# Mutational analysis of a nanobody designed against a Streptomyces PASTA domain

A site built from both helix and loop asks a binder to handle several kinds of chemistry at once. On the target studied here, a PASTA domain-containing protein from Streptomyces, a helical surface mixes hydrophobic and basic side chains, and an adjoining loop presents polar backbone groups. The problem was to cover the nonpolar surface closely while compensating for any water stripped from the polar groups beside it.

Target sequence: MLNGSKFKISFAGLDLDFAQRLLLKSRLELGTVSKEDCGKDGKPGSVIAVDPHSPKTVSIGDTINLTLCAG

Starting nanobody (VHH) sequence: QVQLQESGGGSVQPGGSLTLSCAASGYTDSIFGMGWFRQAPGKENEGVAAILSILDYTTYADSVKGRFTISRDNAKDTVYLRMNSLKPEDTAIYYCASSSVITPGFEDFDYWGQGTQVTVSS

The predicted pose of the binder on its target:
Amino acid sequence: MLNGSKFKISFAGLDLDFAQRLLLKSRLELGTVSKEDCGKDGKPGSVIAVDPHSPKTVSIGDTINLTLCAG
Amino acid sequence: QVQLQESGGGSVQPGGSLTLSCAASGYTDSIFGMGWFRQAPGKENEGVAAILSILDYTTYADSVKGRFTISRDNAKDTVYLRMNSLKPEDTAIYYCASSSVITPGFEDFDYWGQGTQVTVSS
Repeated sequence: MLNGSKFKISFAGLDLDFAQRLLLKSRLELGTVSKEDCGKDGKPGSVIAVDPHSPKTVSIGDTINLTLCAG
Repeated sequence: QVQLQESGGGSVQPGGSLTLSCAASGYTDSIFGMGWFRQAPGKENEGVAAILSILDYTTYADSVKGRFTISRDNAKDTVYLRMNSLKPEDTAIYYCASSSVITPGFEDFDYWGQGTQVTVSS
């Protein structure tokens, strides 16, 4: 299903460990991991931004940057 | 294009069991997730169970955890929803859906079946 075709991803809301598993299985590379304030209702360590993400397409080997909730 | 065909709906008494099936056809190489949604009269569509094929990862609505099981037959592009311990509040039209986005959960489903009625009444 990942034979060099372009595809879409959406990983927001996941914990980092699960997001990394999805990146590995999707044959994508982890890029930068940054942290931003997400208020009292955020879950520290959860993914709050993914770049690039749906509706943008990605290809095998592309680098995906994640932003995590700092708290 | 993806076409989805549900089967297995029907009427059962409370406490009974049913298994729904959904067969996908068409451009199935683009399917990364499949799932079941339901809509009862006067209520909004809600996600019931979904499976993300690349990790065999399953997601369930809280109201069905422990009672419903989603599974997949990789060889046939078919998913199943085994529903046990059925309650009157499970009465709804159940829709199979598929996603072309690699995402867990109930978001980003883009192809839908016609629905199959499940009725739970004494």

All structures were computed, and each change in binding reflects how a structure prediction rated the variant's interface, not a measurement. Residues are numbered sequentially along each chain rather than by an antibody convention. Each design was made from, and compared with, the best one so far, called the reference.

## I54H

The mutation I54H, in the binder's CDR2, weakened predicted binding. Ile54 had rested against Lys25 of the target helix, whose long aliphatic stem can pair with a nonpolar side chain. The more polar histidine may have suited this contact less well, but the variant could not be placed reliably on the target.

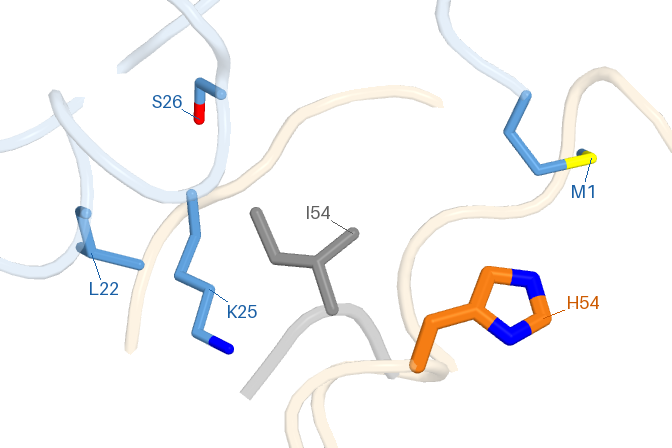
I54H laid onto the earlier design's pose, with the old side chain in gray, the new one in orange and target Met1, Leu22, Lys25 and Ser26 in blue. Each close-up shows one of several predicted models, with close polar atoms joined by dashes; the text follows the consensus of the predictions, so the two can differ.

## I102L

In CDR3, I102L ranked lower than the starting design. Binder Ile102 had packed against target Phe7 while its main chain hydrogen-bonded to that of target Lys8 and Ser10. Isoleucine's β-branch favors an extended backbone, so leucine may have supported this strand-like pairing less well. The variant's binding mode was too uncertain to confirm this.

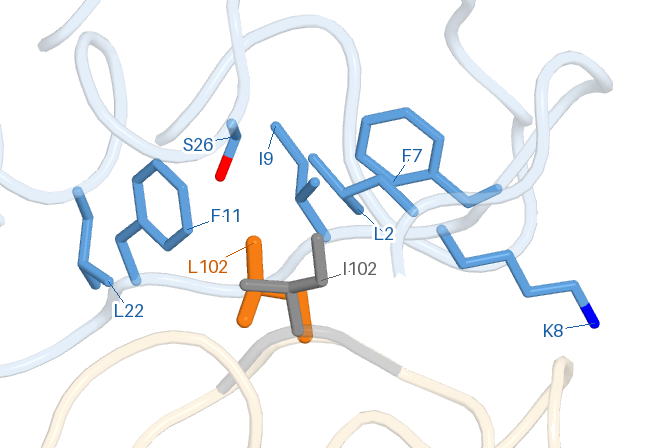
I102L among target residues including Phe7, Lys8, Ile9 and Phe11.

## I54L

The design carrying I54L came out behind in the prediction. No dependable model of the complex emerged, leaving the fate of the contact with target Lys25 unknown. Since leucine and isoleucine are isomers of similar hydrophobicity, the loss suggested that side-chain shape mattered here.

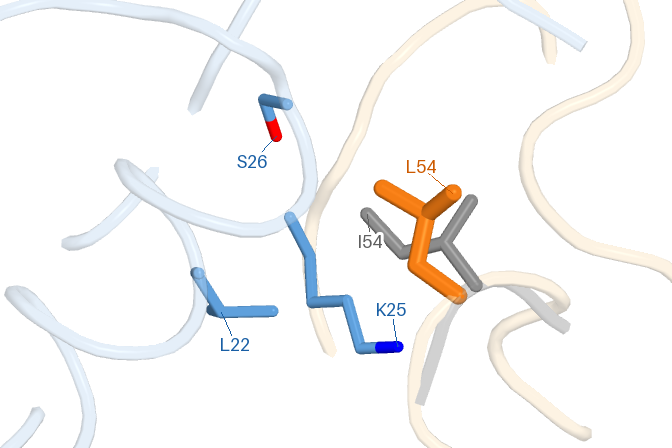
I54L beside target Leu22, Lys25 and Ser26.

## I54F

Phenylalanine at the same position, I54F, produced a predicted loss. A broad, rigid ring may not have fitted where isoleucine met target Lys25, although the variant's placement was again uncertain. Additional nonpolar surface was evidently no substitute for the original side chain.

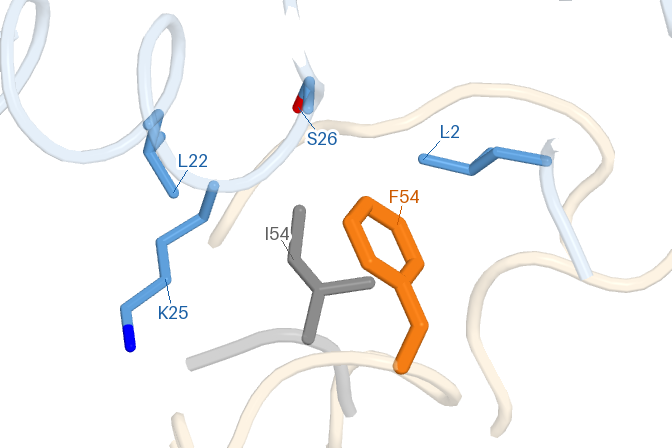
I54F with target Leu2, Leu22, Lys25 and Ser26.

## P104L

With P104L in CDR3, predicted binding was far weaker. Binder Pro104 had sat against a hydrophobic patch formed by target Leu14, Phe18 and Leu22. Leucine is also nonpolar, but it projects farther and lacks the ring that restrains the backbone. Either difference could have mattered, and there was no trustworthy pose to distinguish them.

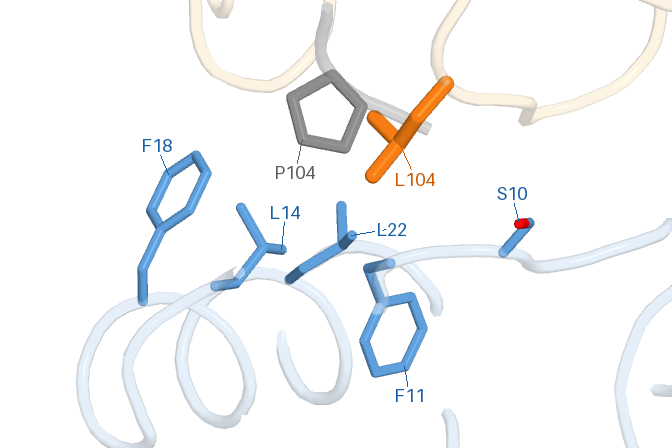
P104L near target Ser10, Phe11, Leu14, Phe18 and Leu22.

## F32Y

The CDR1 mutation F32Y left predicted binding essentially unchanged. Tyrosine lay against target Leu2 and Phe7 just as phenylalanine had, and its hydroxyl found no hydrogen-bonding partner on the target. The shared aromatic ring appeared to be sufficient, and the starting design remained the reference.

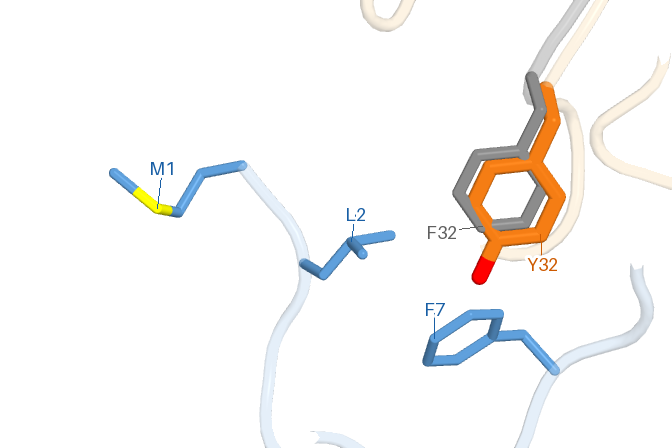
F32Y next to target Met1, Leu2 and Phe7.

## D108E

The modelled interface improved with D108E in CDR3, and this design became the reference. Binder Asp108 had only grazed target Ser10, and glutamate brushed both Ser10 and Ser54 of the target. The extra methylene gives the same negative charge a longer reach, but such marginal contacts did not explain the gain.

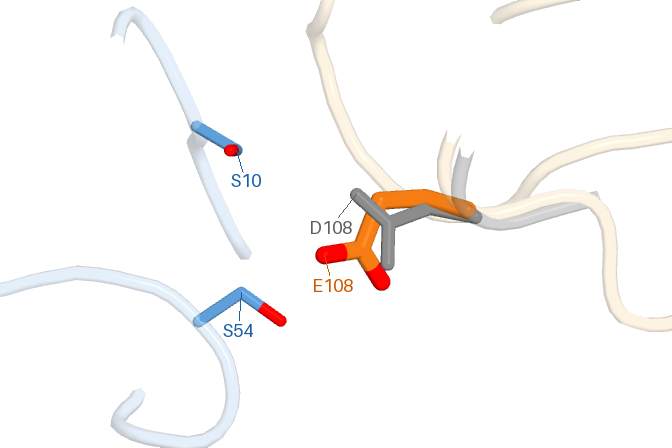
D108E with target Ser10 and Ser54.

## L55W

Added to the D108E design, the CDR2 mutation L55W ranked lower. In the reference, binder Leu55 touched target Leu22 and Lys25. Tryptophan kept these partners and reached target Phe18 and Arg21, while binder Phe32 picked up target Met1. Broader contact thus did not mean a better fit, perhaps because the bulky indole was hard to accommodate against the helix.

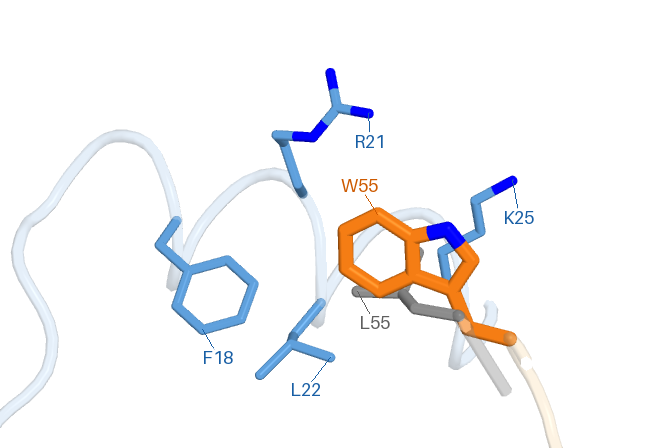
L55W against target Phe18, Arg21, Leu22 and Lys25.

## F32E

Predicted binding was weaker with F32E. The ring of binder Phe32 had packed against target Phe7, whereas glutamate scarcely reached it. Together with the neutral result for tyrosine, this suggested that an aromatic face suited this nonpolar partner better than a carboxylate did.

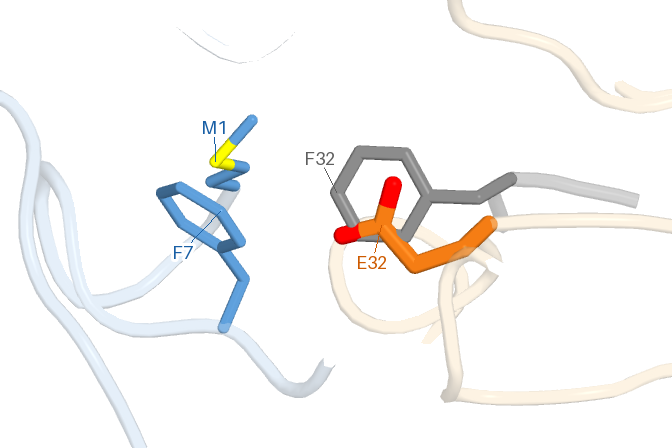
F32E near target Met1 and Phe7.

## E107R

The charge reversal E107R in CDR3 gave a predicted gain and was carried forward with D108E. Binder Glu107 had made no persistent contact with the target, but arginine hydrogen-bonded to the backbone of target Ser10 and Ala12. Its guanidinium group can donate hydrogen bonds to exposed loop carbonyls, which a carboxylate cannot do. These bonds probably outweighed the accompanying loss of contact between binder Pro104 and target Leu22.

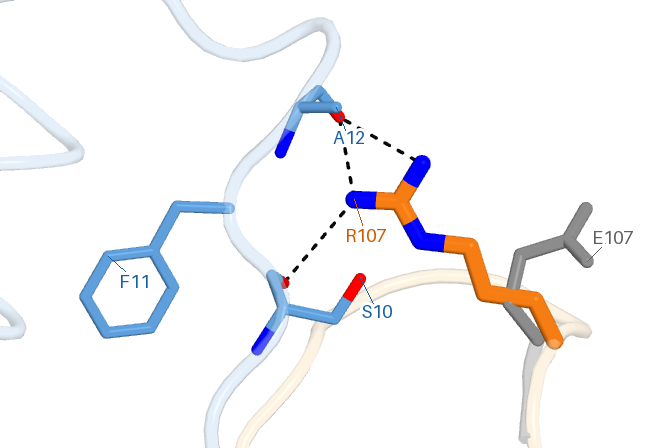
E107R alongside target Ser10, Phe11 and Ala12.

## I54T

Against the E107R/D108E reference, I54T came out far behind in the prediction. Binder Ile54 had packed against target Lys25 and Ser26, whereas threonine only skimmed target Leu2 and Lys25. Threonine retains the β-branch but is smaller and polar, so branching alone appeared insufficient without isoleucine's nonpolar bulk.

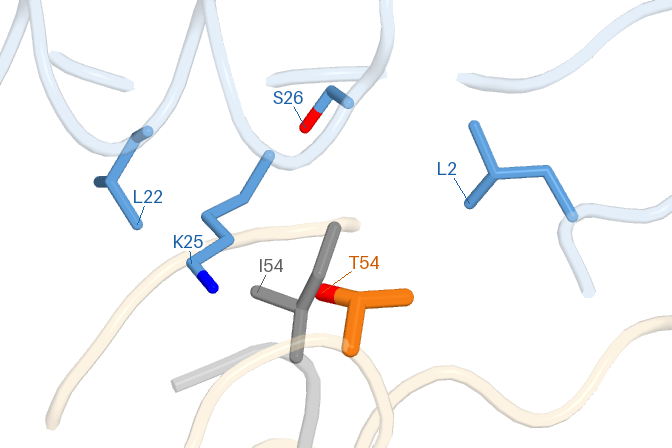
I54T with target Leu2, Leu22, Lys25 and Ser26.

## I54E

The modelled interface deteriorated sharply with I54E. Glutamate formed no salt bridge with target Lys25 and gave up isoleucine's packing against that residue and Ser26. It instead lay against target Met1 and hydrogen-bonded to its backbone, while binder Pro104 regained target Leu22. Contact with the chain terminus was apparently a poor exchange for nonpolar packing on the helix.

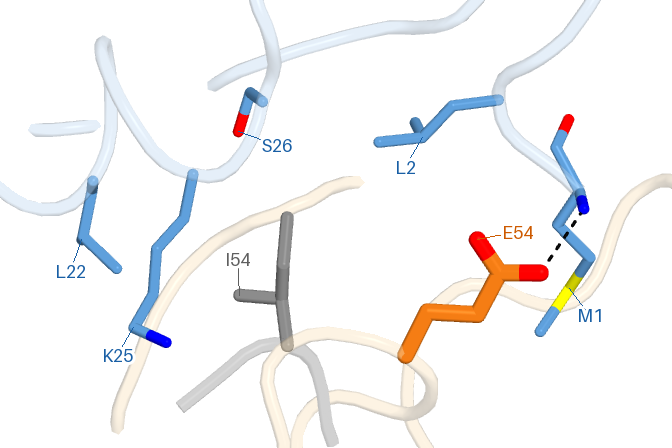
I54E among target Met1, Leu2, Leu22, Lys25 and Ser26.

## T103V

A large predicted loss followed T103V in CDR3. Binder Thr103 had both packed against target Ser10 and hydrogen-bonded to its backbone. Valine, nearly identical in shape but with a methyl in place of the hydroxyl, kept the packing and lost the bond. New contacts from binder Ile102 to target Phe11 and from binder Pro104 to target Leu22 did not compensate, which pointed to the hydroxyl as an important anchor.

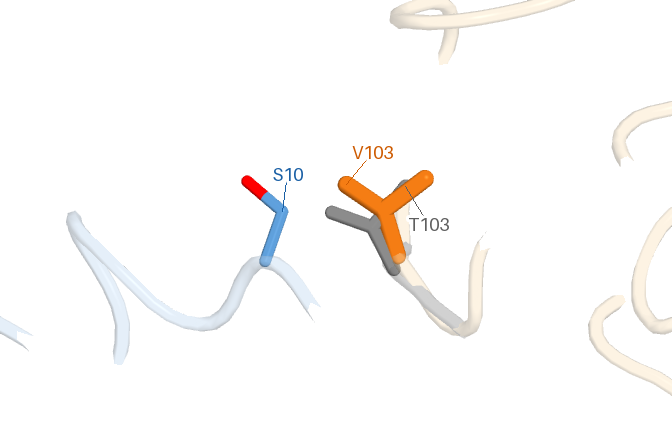
T103V beside target Ser10.

## L55I

The design carrying L55I ranked higher, making L55I/E107R/D108E the reference. Isoleucine met target Phe18, Leu22 and Lys25, the same partners leucine had in the preceding reference, and binder Val101 gained contact with target Ser10. Moving the branch closer to the backbone may have subtly improved how the binder sat, although the unchanged local contacts offered no direct explanation.

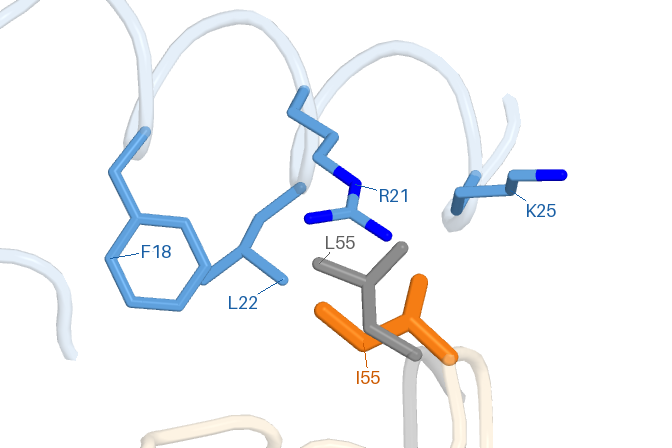
L55I against target Phe18, Arg21, Leu22 and Lys25.

## P104N

With P104N, the design ranked far lower than the reference. Proline's packing against target Leu14 and Phe18 gave way to an asparagine that touched target Phe11 and hydrogen-bonded to the backbone of Ala12.

The effects spread across the interface. Binder Ile55 and Tyr57 both lost target Phe18, and binder Val101 lost target Ser10. Meanwhile, binder Tyr57 gained target Leu14, and binder Ile102 gained target Ile9 and Leu22. Since a nonpolar and a polar replacement had both fared badly, proline's compact, rigid ring probably helped to position the surrounding residues as well as covering the hydrophobic patch.

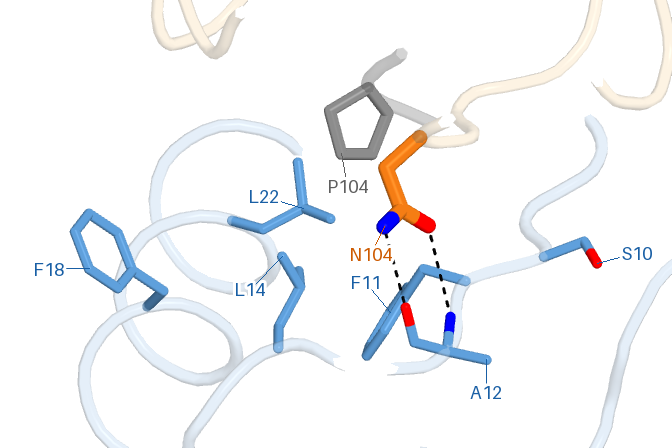
P104N near target residues including Phe11, Ala12, Leu14 and Phe18.

## I55D

The mutation I55D came out about level in the prediction, so the reference kept Ile55. Aspartate gave up isoleucine's packing against target Phe18, retained Leu22 and formed salt bridges with target Arg21 and Lys25. Binder Ile102 also gained target Phe11. Charge pairing seemed to offset the lost nonpolar contact, consistent with a position that faces both hydrophobic and basic side chains.

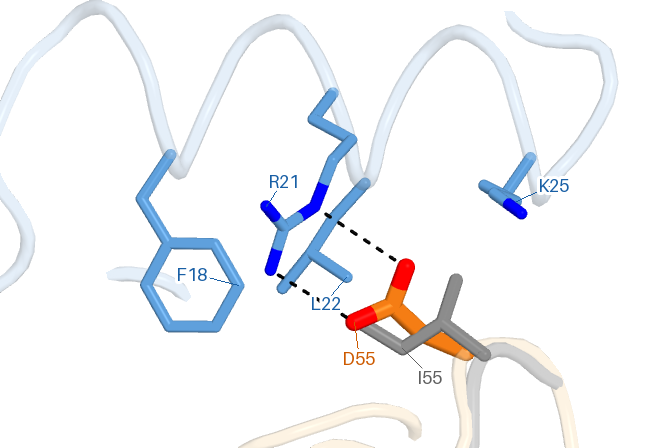
I55D with target Phe18, Arg21, Leu22 and Lys25.

## I55Y

Tyrosine at this position, I55Y, weakened predicted binding. It preserved the packing against target Phe18, Leu22 and Lys25 and added a hydrogen bond to target Arg21, while binder Pro104 recovered target Leu22. These contacts did not account for the loss, but the parallel with tryptophan suggested that large aromatic side chains fitted poorly here.

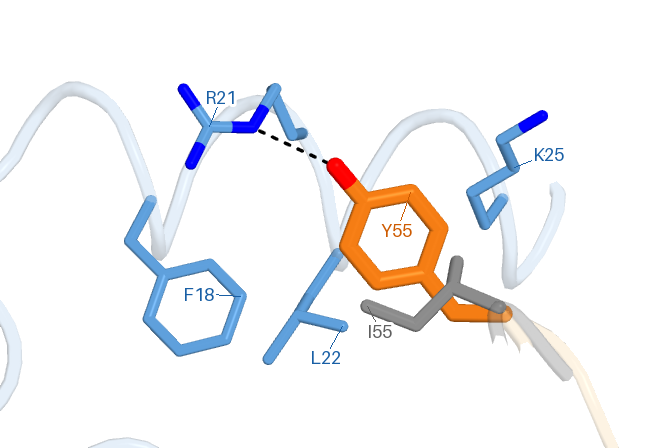
I55Y beside target Phe18, Arg21, Leu22 and Lys25.

## R107M

The modelled interface deteriorated with R107M. The hydrogen bonds from binder Arg107 to the backbone of target Ser10 and Ala12 disappeared, and methionine found no lasting partner. Methionine is long and flexible but, like the original glutamate, has no side-chain donor. Arginine's advantage therefore probably involved its hydrogen bonding, beyond the mere removal of a negative charge.

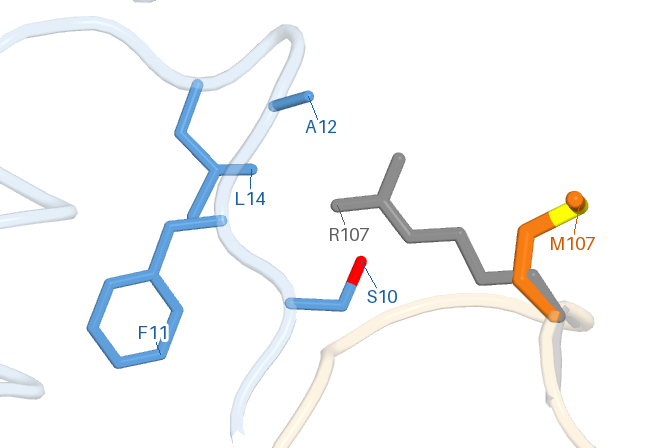
R107M alongside target Ser10, Phe11, Ala12 and Leu14.

## L55I/E107R/D108E

The best design overall carried L55I/E107R/D108E. It ranked far higher than the starting nanobody, and its interface was predicted with confidence.

Final sequence: QVQLQESGGGSVQPGGSLTLSCAASGYTDSIFGMGWFRQAPGKENEGVAAILSIIDYTTYADSVKGRFTISRDNAKDTVYLRMNSLKPEDTAIYYCASSSVITPGFREFDYWGQGTQVTVSS

In this model, CDR3 ran along the target loop from Phe7 to Ala12 and set binder Pro104 against target Leu14 and Phe18. Binder Leu52, Ile54, Ile55 and Tyr57 of CDR2 together covered Phe18, Leu22 and Lys25 on the target helix, while binder Phe32 of CDR1 met target Phe7.

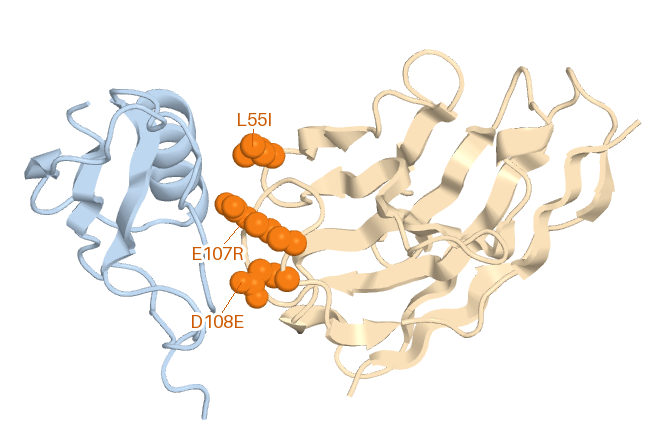
The whole final complex, with the target in pale blue, the binder in pale orange and the side chains of L55I/E107R/D108E as orange spheres.

## What this target wants from a binder

The predictions favored a CDR3 that satisfied the backbone of the target loop. Binder Ile102 paired main chain to main chain with target Lys8 and Ser10, the hydroxyl of binder Thr103 bonded to target Ser10, and binder Arg107 reached target Ser10 and Ala12. Removing the side-chain donors was costly, especially at 103, and even leucine was disfavored at 102. Proline was strongly preferred at binder position 104, over the hydrophobic patch. Glutamate outranked aspartate at 108 for reasons the contacts left open.

Against the helix, the predictions favored fit over size. Binder position 54 preferred isoleucine to every replacement tried, with threonine and glutamate causing large losses. Position 55 did best with a compact side chain, either isoleucine for packing or aspartate for pairing with target Arg21 and Lys25. In CDR1, position 32 favored an aromatic ring facing target Phe7. On this computed evidence, a binder should avoid aromatic bulk at 54 and 55, acidic residues at 32 and 54, and mutations that gain contacts at the expense of the Thr103 hydroxyl or the Pro104 ring.